Target, a GIY-YIG domain-containing protein from candidate-phyla bacteria (possibly just one domain of it): MHYVYLLLSSKKKWIYIGCTDDLKRRFLDHQKGKILSTKAYKPLCLTYYEAYLNKTDARTREIELKK

Starting nanobody, numbered sequentially along the chain: EVQLVESGGGLVQAGDSLRLSCTASGRTDNILAMAWFRQAPGKEREFVSVIQVKDGEPDYADSVRGRFSISADSAKNTVYLQMNSLKPEDTAVYYCAVEIEYYDEDSDDDKFEIHWGQGTQVTVSS

Modelled complex:
């Protein structure tokens, strides 16, 4: 299963969009501050995700959302 | 390929200030944040500060909060670390870091890869 997800910052009006095959692991990495690209905007909240069987569909959707 | 060039390290006395700078060159389009880490002899590399380059949002390790200030000049792909009220405990090699985010088609996963500078020595004598 392939996930496209959206994180909201509680600190500031800011969103992050990503793609992963392990949503629980990836969200924990963000929450723990292991990812520099989102660290300054912690706390982060997982507010939305979509699941796709086909990884190409998930990647296409990620690109659409990042517009 | 991203290249990082650090400068501003040196030998100072306790209570002095130093300003470090780091400039990123090459493929910089995917850089959302620039950071400073440090490594003292016999210790693991530790986080010092990070800044989101687009809007200037910073974060700091508790050990430096209130003494160090991070800033960015996004037009120059440059990050600065102003270090005030230096203590002997701040003695370390300071590393500039950037995180590159890319999609890895093999794993269908966004990957986060940290690129490091060569480091600049800061020595604070009592």
């Amino acid at each position: 299963m392939h996930y496209v997800y959206l994180l909201l910052s509680s600190k500031k009006k800011w969103i992050y969009i990503g793609c992963t095959d392990d949503l629980k692991r990836r969200f924990l990495d963000h929450q723990k501050g292991k990812i520099l690209s989102t660290k300054a905007y912690k706390p982060l909240c997982l507010t939305y995700y979509e699941a796709y069987l086909n990884k190409t569909d998930a990647r296409t959707r990620e690109i659409e959302l990042k517009k | 390929e991203v290249q990082l060039v650090e400068s501003g390290g040196g030998l100072v006395q306790a209570g002095d200030s130093l300003r470090l700078s780091c400039t990123a060159s090459g493929r910089t389009d995917n850089i959302l944040a620039m950071a400073w880490f440090r490594q003292a002899p016999g210790k693991e590399r530790e986080f010092v500060s990070v800044i989101q380059v687009k809007d200037g949002e910073p974060d700091y390790a508790d050990s430096v909060r209130g003494r160090f200030s991070i800033s960015a000049d996004s037009a120059k792909n440059t990050v600065y670390l102003q270090m005030n009220s230096l203590k002997p405990e701040d003695t370390a090699v300071y590393y500039c870091a950037v995180e590159i985010e890319y999609y890895d088609e093999d794993s269908d996963d966004d990957k986060f890869e940290i690129h490091w500078g060569q480091g600049t020595q800061v020595t604070v004598s009592s």

The target's site combines strand residues (H2, Y16, C19, T20), a stretch running from loop into helix (I35 to Y41), and charged side chains including K11, D21, R26, R59 and E62. Every structure and binding effect described here is a computed prediction, with nothing measured. Each step changes the nanobody and is compared with the current lead, the best design up to that point.

Step 1 is D109->Q in CDR3, and predicted affinity increases. The aspartate forms salt bridges with target R25 and R26 but sits near the like-charged D21. Glutamine gives up the bridges, keeps a hydrogen bond to T20, and hydrogen-bonds to D21 and R26. A neutral amide both donates and accepts, which probably suits this patch of mixed charge. The change is kept.

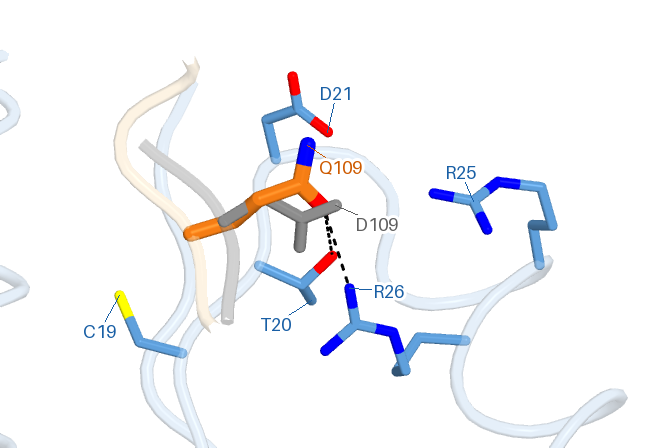
D109->Q beside target T20, D21, R25 and R26, with the old side chain gray, the new one orange and target residues blue. Throughout, dashed lines are the polar contacts of just the one model drawn; the text goes by what most predictions agree on, which may be fewer bonds.

Step 2, Y103->D in CDR3, is predicted to impair binding severely. Tyrosine packs against target R59, whereas aspartate forms a salt bridge with it. The charge pair apparently cannot replace a broad ring lying against the arginine.

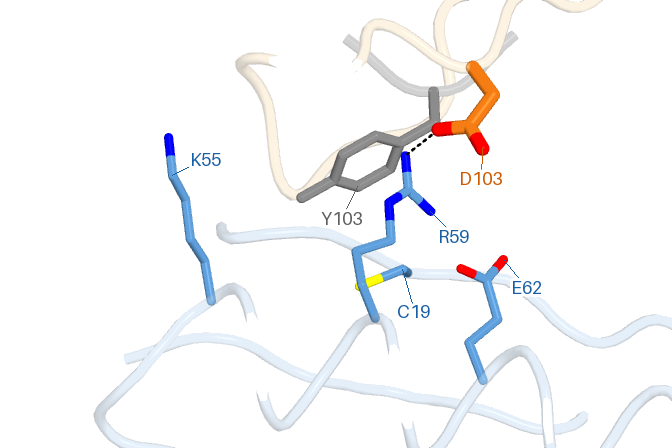
Y103->D near target K55, R59 and E62.

Step 3 tries F112->Y in CDR3, and predicted binding is far weaker. Phenylalanine packs against target Y16, R26 and I35. The tyrosine variant has no reliable modelled pose, so the contacts cannot tell us why one hydroxyl costs so much.

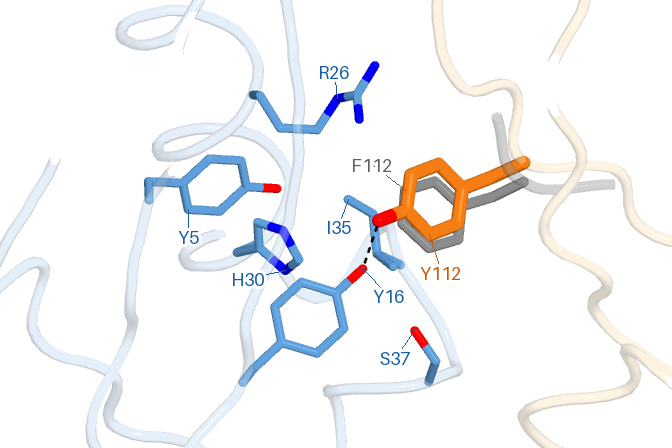
F112->Y among target Y16, R26 and I35.

Step 4 pairs Q52->N with D55->T in CDR2, and together they are predicted to boost binding. In the current lead, Q52 packs on target Y41; the shorter asparagine does too, and also hydrogen-bonds to the target's S37 backbone. Threonine retains the aspartate's hydrogen bond to Y41 and adds packing against it. Either could account for the gain, and both carry forward.

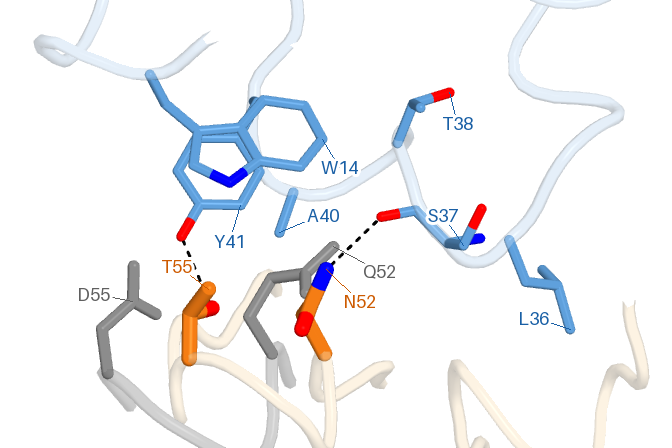
Q52->N and D55->T near target S37 and Y41.

With step 5, V50->Y in CDR2, predicted affinity decreases sharply. Valine rests against target L36 and K39. Tyrosine leaves K39, packs on L36, S37 and A40, and hydrogen-bonds to the target backbone, but the nanobody's E57 loses contact with A40 and its F112 with Y16. The bulky ring may be displacing the surrounding interface.

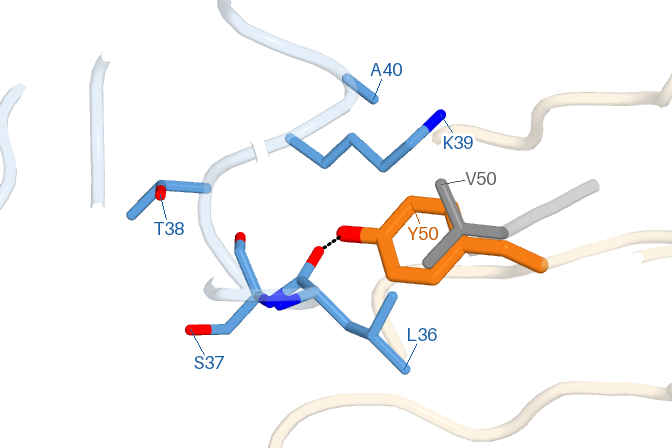
V50->Y against target L36, S37, K39 and A40.

Step 6 makes Y103->S in CDR3, which is predicted to diminish binding greatly. Serine hardly reaches target R59, where the ring was packing. As with aspartate, a short side chain seems to leave too much of that arginine uncovered.

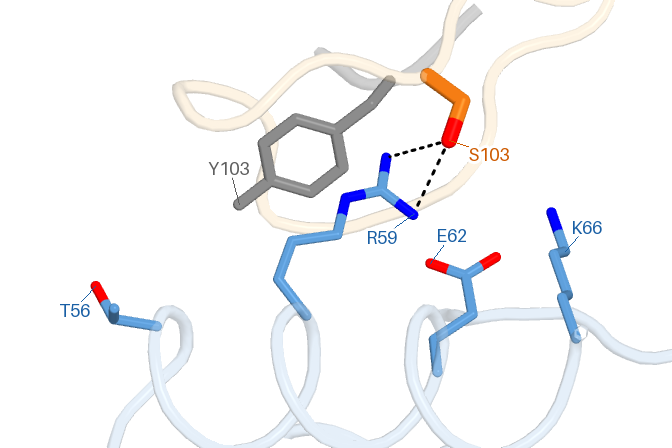
Y103->S near target R59 and E62.

Step 7 is N52->L in CDR2, and predicted binding is weaker. Leucine is similar in size and packs on target W14, S37 and Y41, but it cannot hydrogen-bond to the S37 backbone. That bond is likely worth more than the extra hydrophobic contact.

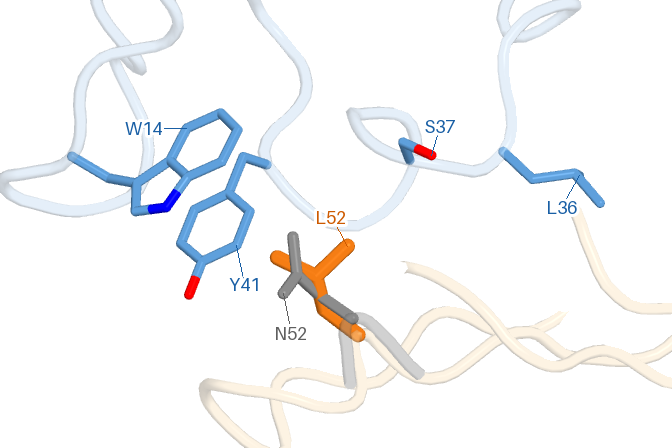
N52->L near target W14, S37 and Y41.

In step 8, F112->I in CDR3 brings a large decrease in predicted affinity. Isoleucine only grazes target Y16 and R26 and loses I35, while the nanobody's E101 loses its hydrogen bond to Y16. Hydrophobicity alone seems insufficient without the ring's reach and flat shape.

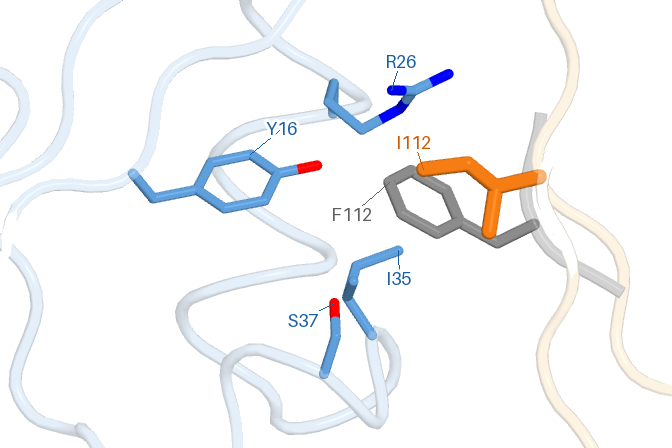
F112->I among target Y16, R26 and I35.

Step 9, T55->I in CDR2, leaves predicted binding much weaker. Threonine both hydrogen-bonds to and packs on target Y41, while isoleucine does neither and touches W14 instead. Both are beta-branched, so the missing hydroxyl is a plausible cause.

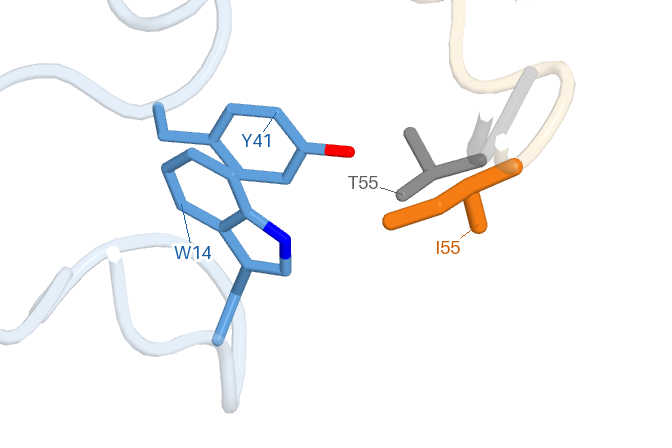
T55->I beside target W14 and Y41.

Step 10 introduces Q109->H in CDR3 and is predicted to impair binding heavily. Histidine packs on target T20 and D21 but makes none of glutamine's hydrogen bonds to T20, D21 and R26. The neighboring nanobody residue D110 also loses a salt bridge to R59. A rigid ring probably cannot place its polar atoms where the flexible amide does.

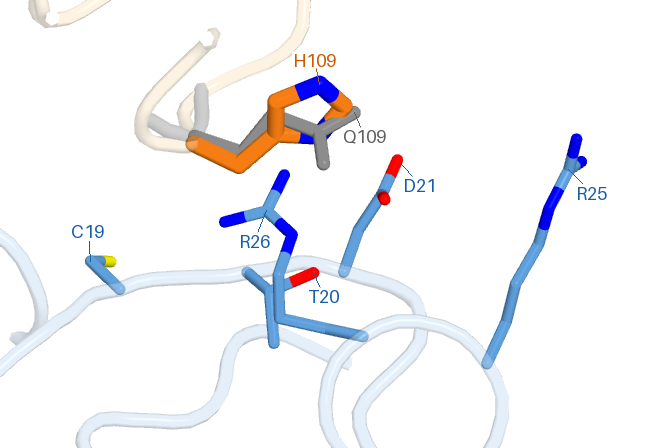
Q109->H beside target T20, D21 and R26.

At step 11 the same position gets Q109->R, and predicted affinity decreases steeply. Arginine trades the hydrogen bonds for a salt bridge with target D21, while bringing positive charge close to R26. This mirrors the original aspartate: either charge appears to attract one neighbor and repel another.

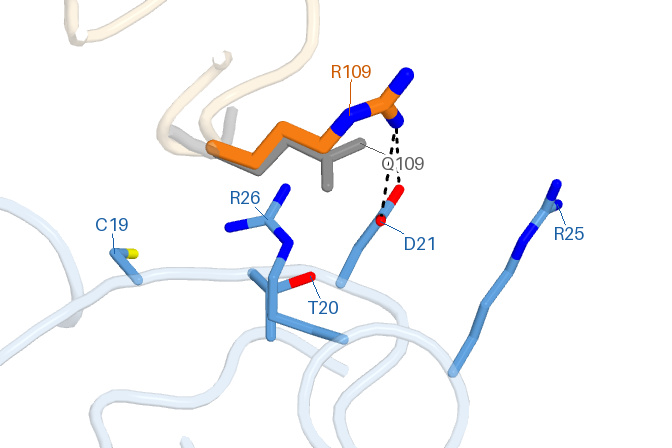
Q109->R beside target T20, D21 and R26.

Step 12 is V50->I in CDR2, and predicted binding is far weaker. Isoleucine keeps target L36 and K39 and adds A40, but the nanobody's A33 loses its packing on L36 and its E57 on K12. Crowding would fit both this and the tyrosine result, though the contacts do not fully explain so large a penalty.

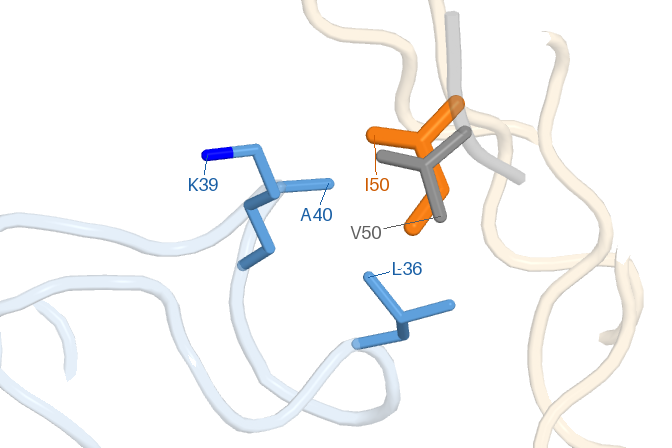
V50->I against target L36, K39 and A40.

Step 13, E57->W in CDR2, is predicted to diminish binding. Tryptophan preserves the packing on target K12, A40 and Y41 and adds a hydrogen bond to the A40 backbone, but the salt bridge to K12 disappears. An acid seems the better match for this lysine-rich loop, even though the nanobody's D59 picks up a bridge to K11.

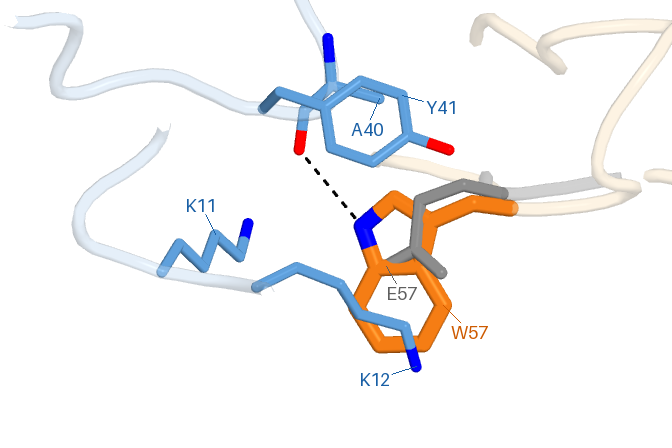
E57->W near target K11, K12, A40 and Y41.

Step 14 makes D108->G in CDR3, and predicted binding is stronger. Aspartate packs on target H2 and K55 and hydrogen-bonds to H2 and the T56 backbone. Glycine has only a backbone hydrogen bond to H2, but the nanobody's D106 gains a backbone bond to K55, and its E101 a salt bridge to K66. Glycine's flexibility may let the loop settle more comfortably. This becomes the current lead.

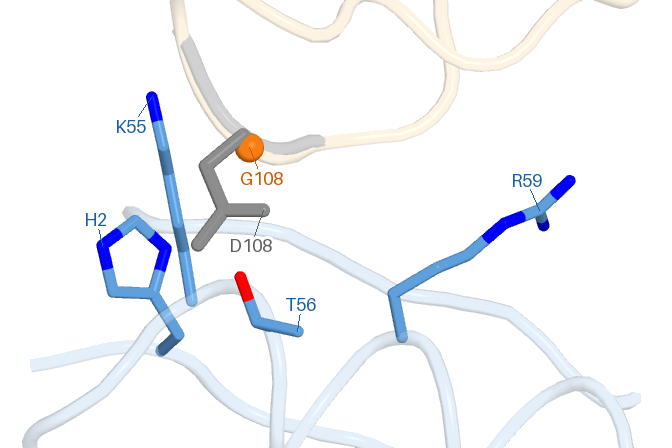
D108->G near target H2, K55 and T56.

Step 15 combines S107->N and F112->P in CDR3, and predicted affinity decreases. Either residue at 107 only brushes target H2 and D21. Proline at 112 keeps I35 but loses Y16 and R26. The missing ring is the likelier cause, although the two effects cannot be separated.

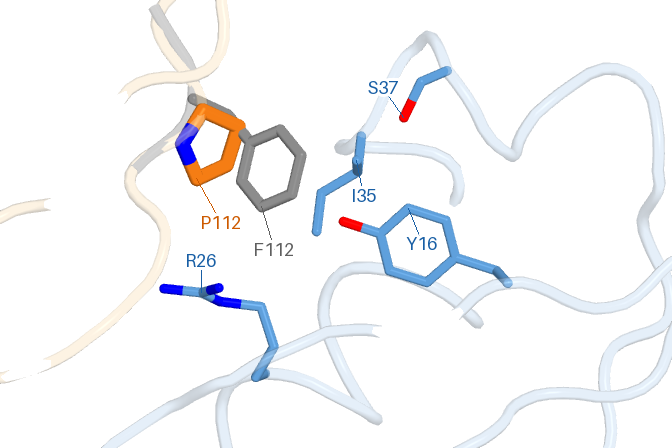
F112->P among target Y16, R26 and I35.

Step 16 joins P58->W in CDR2 with Y103->E in CDR3, a pair predicted to impair binding greatly. Position 58 loses its backbone hydrogen bond to target K11, and the tryptophan scarcely meets A40. Glutamate packs on R59 and forms a salt bridge with it, but lies near the like-charged E62. Both changes could contribute.

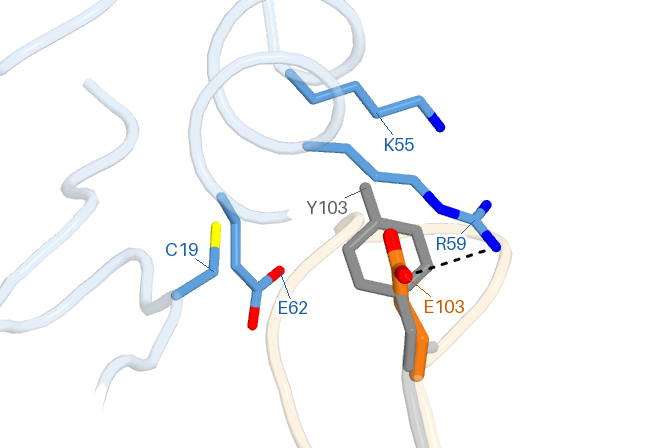
Y103->E near target R59 and E62.

The best design overall comes from step 14 and carries Q52->N, D55->T, D108->G and D109->Q. Its predicted binding is far stronger than the starting nanobody's, and its interface is modelled with confidence.

Final sequence: EVQLVESGGGLVQAGDSLRLSCTASGRTDNILAMAWFRQAPGKEREFVSVINVKTGEPDYADSVRGRFSISADSAKNTVYLQMNSLKPEDTAVYYCAVEIEYYDEDSGQDKFEIHWGQGTQVTVSS

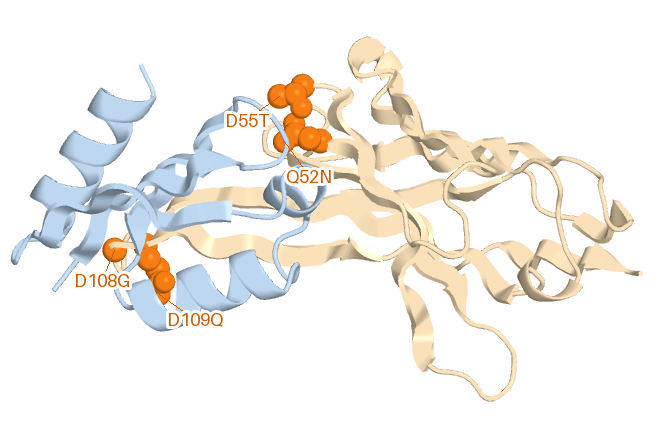
The final complex, with the target pale blue, the nanobody pale orange and side chains that differ from the start shown as orange spheres.

For this target, the predictions favor two aromatic anchors in CDR3: phenylalanine at 112 against target Y16, R26 and I35, and tyrosine at 103 against R59. They also favor a neutral amide at 109, between target D21 and R26, and glycine at 108. In CDR2 they favor a compact valine at 50, asparagine at 52 to bond with the target's S37 backbone, threonine at 55 to engage Y41, and glutamate at 57 facing K11 and K12.

Other contacts are present from the start but never varied. The nanobody's F37 and I114 pack on target L36, E99 hydrogen-bonds to L36 and S37, E101 to Y16, and D110 pairs its backbone with that of C19.

The predictions argue against extra bulk at 50, hydrophobic replacements at 52, 55 or 57, charge or histidine at 109, and replacing either aromatic anchor, even with a close relative at 112 or a salt-bridging acid at 103.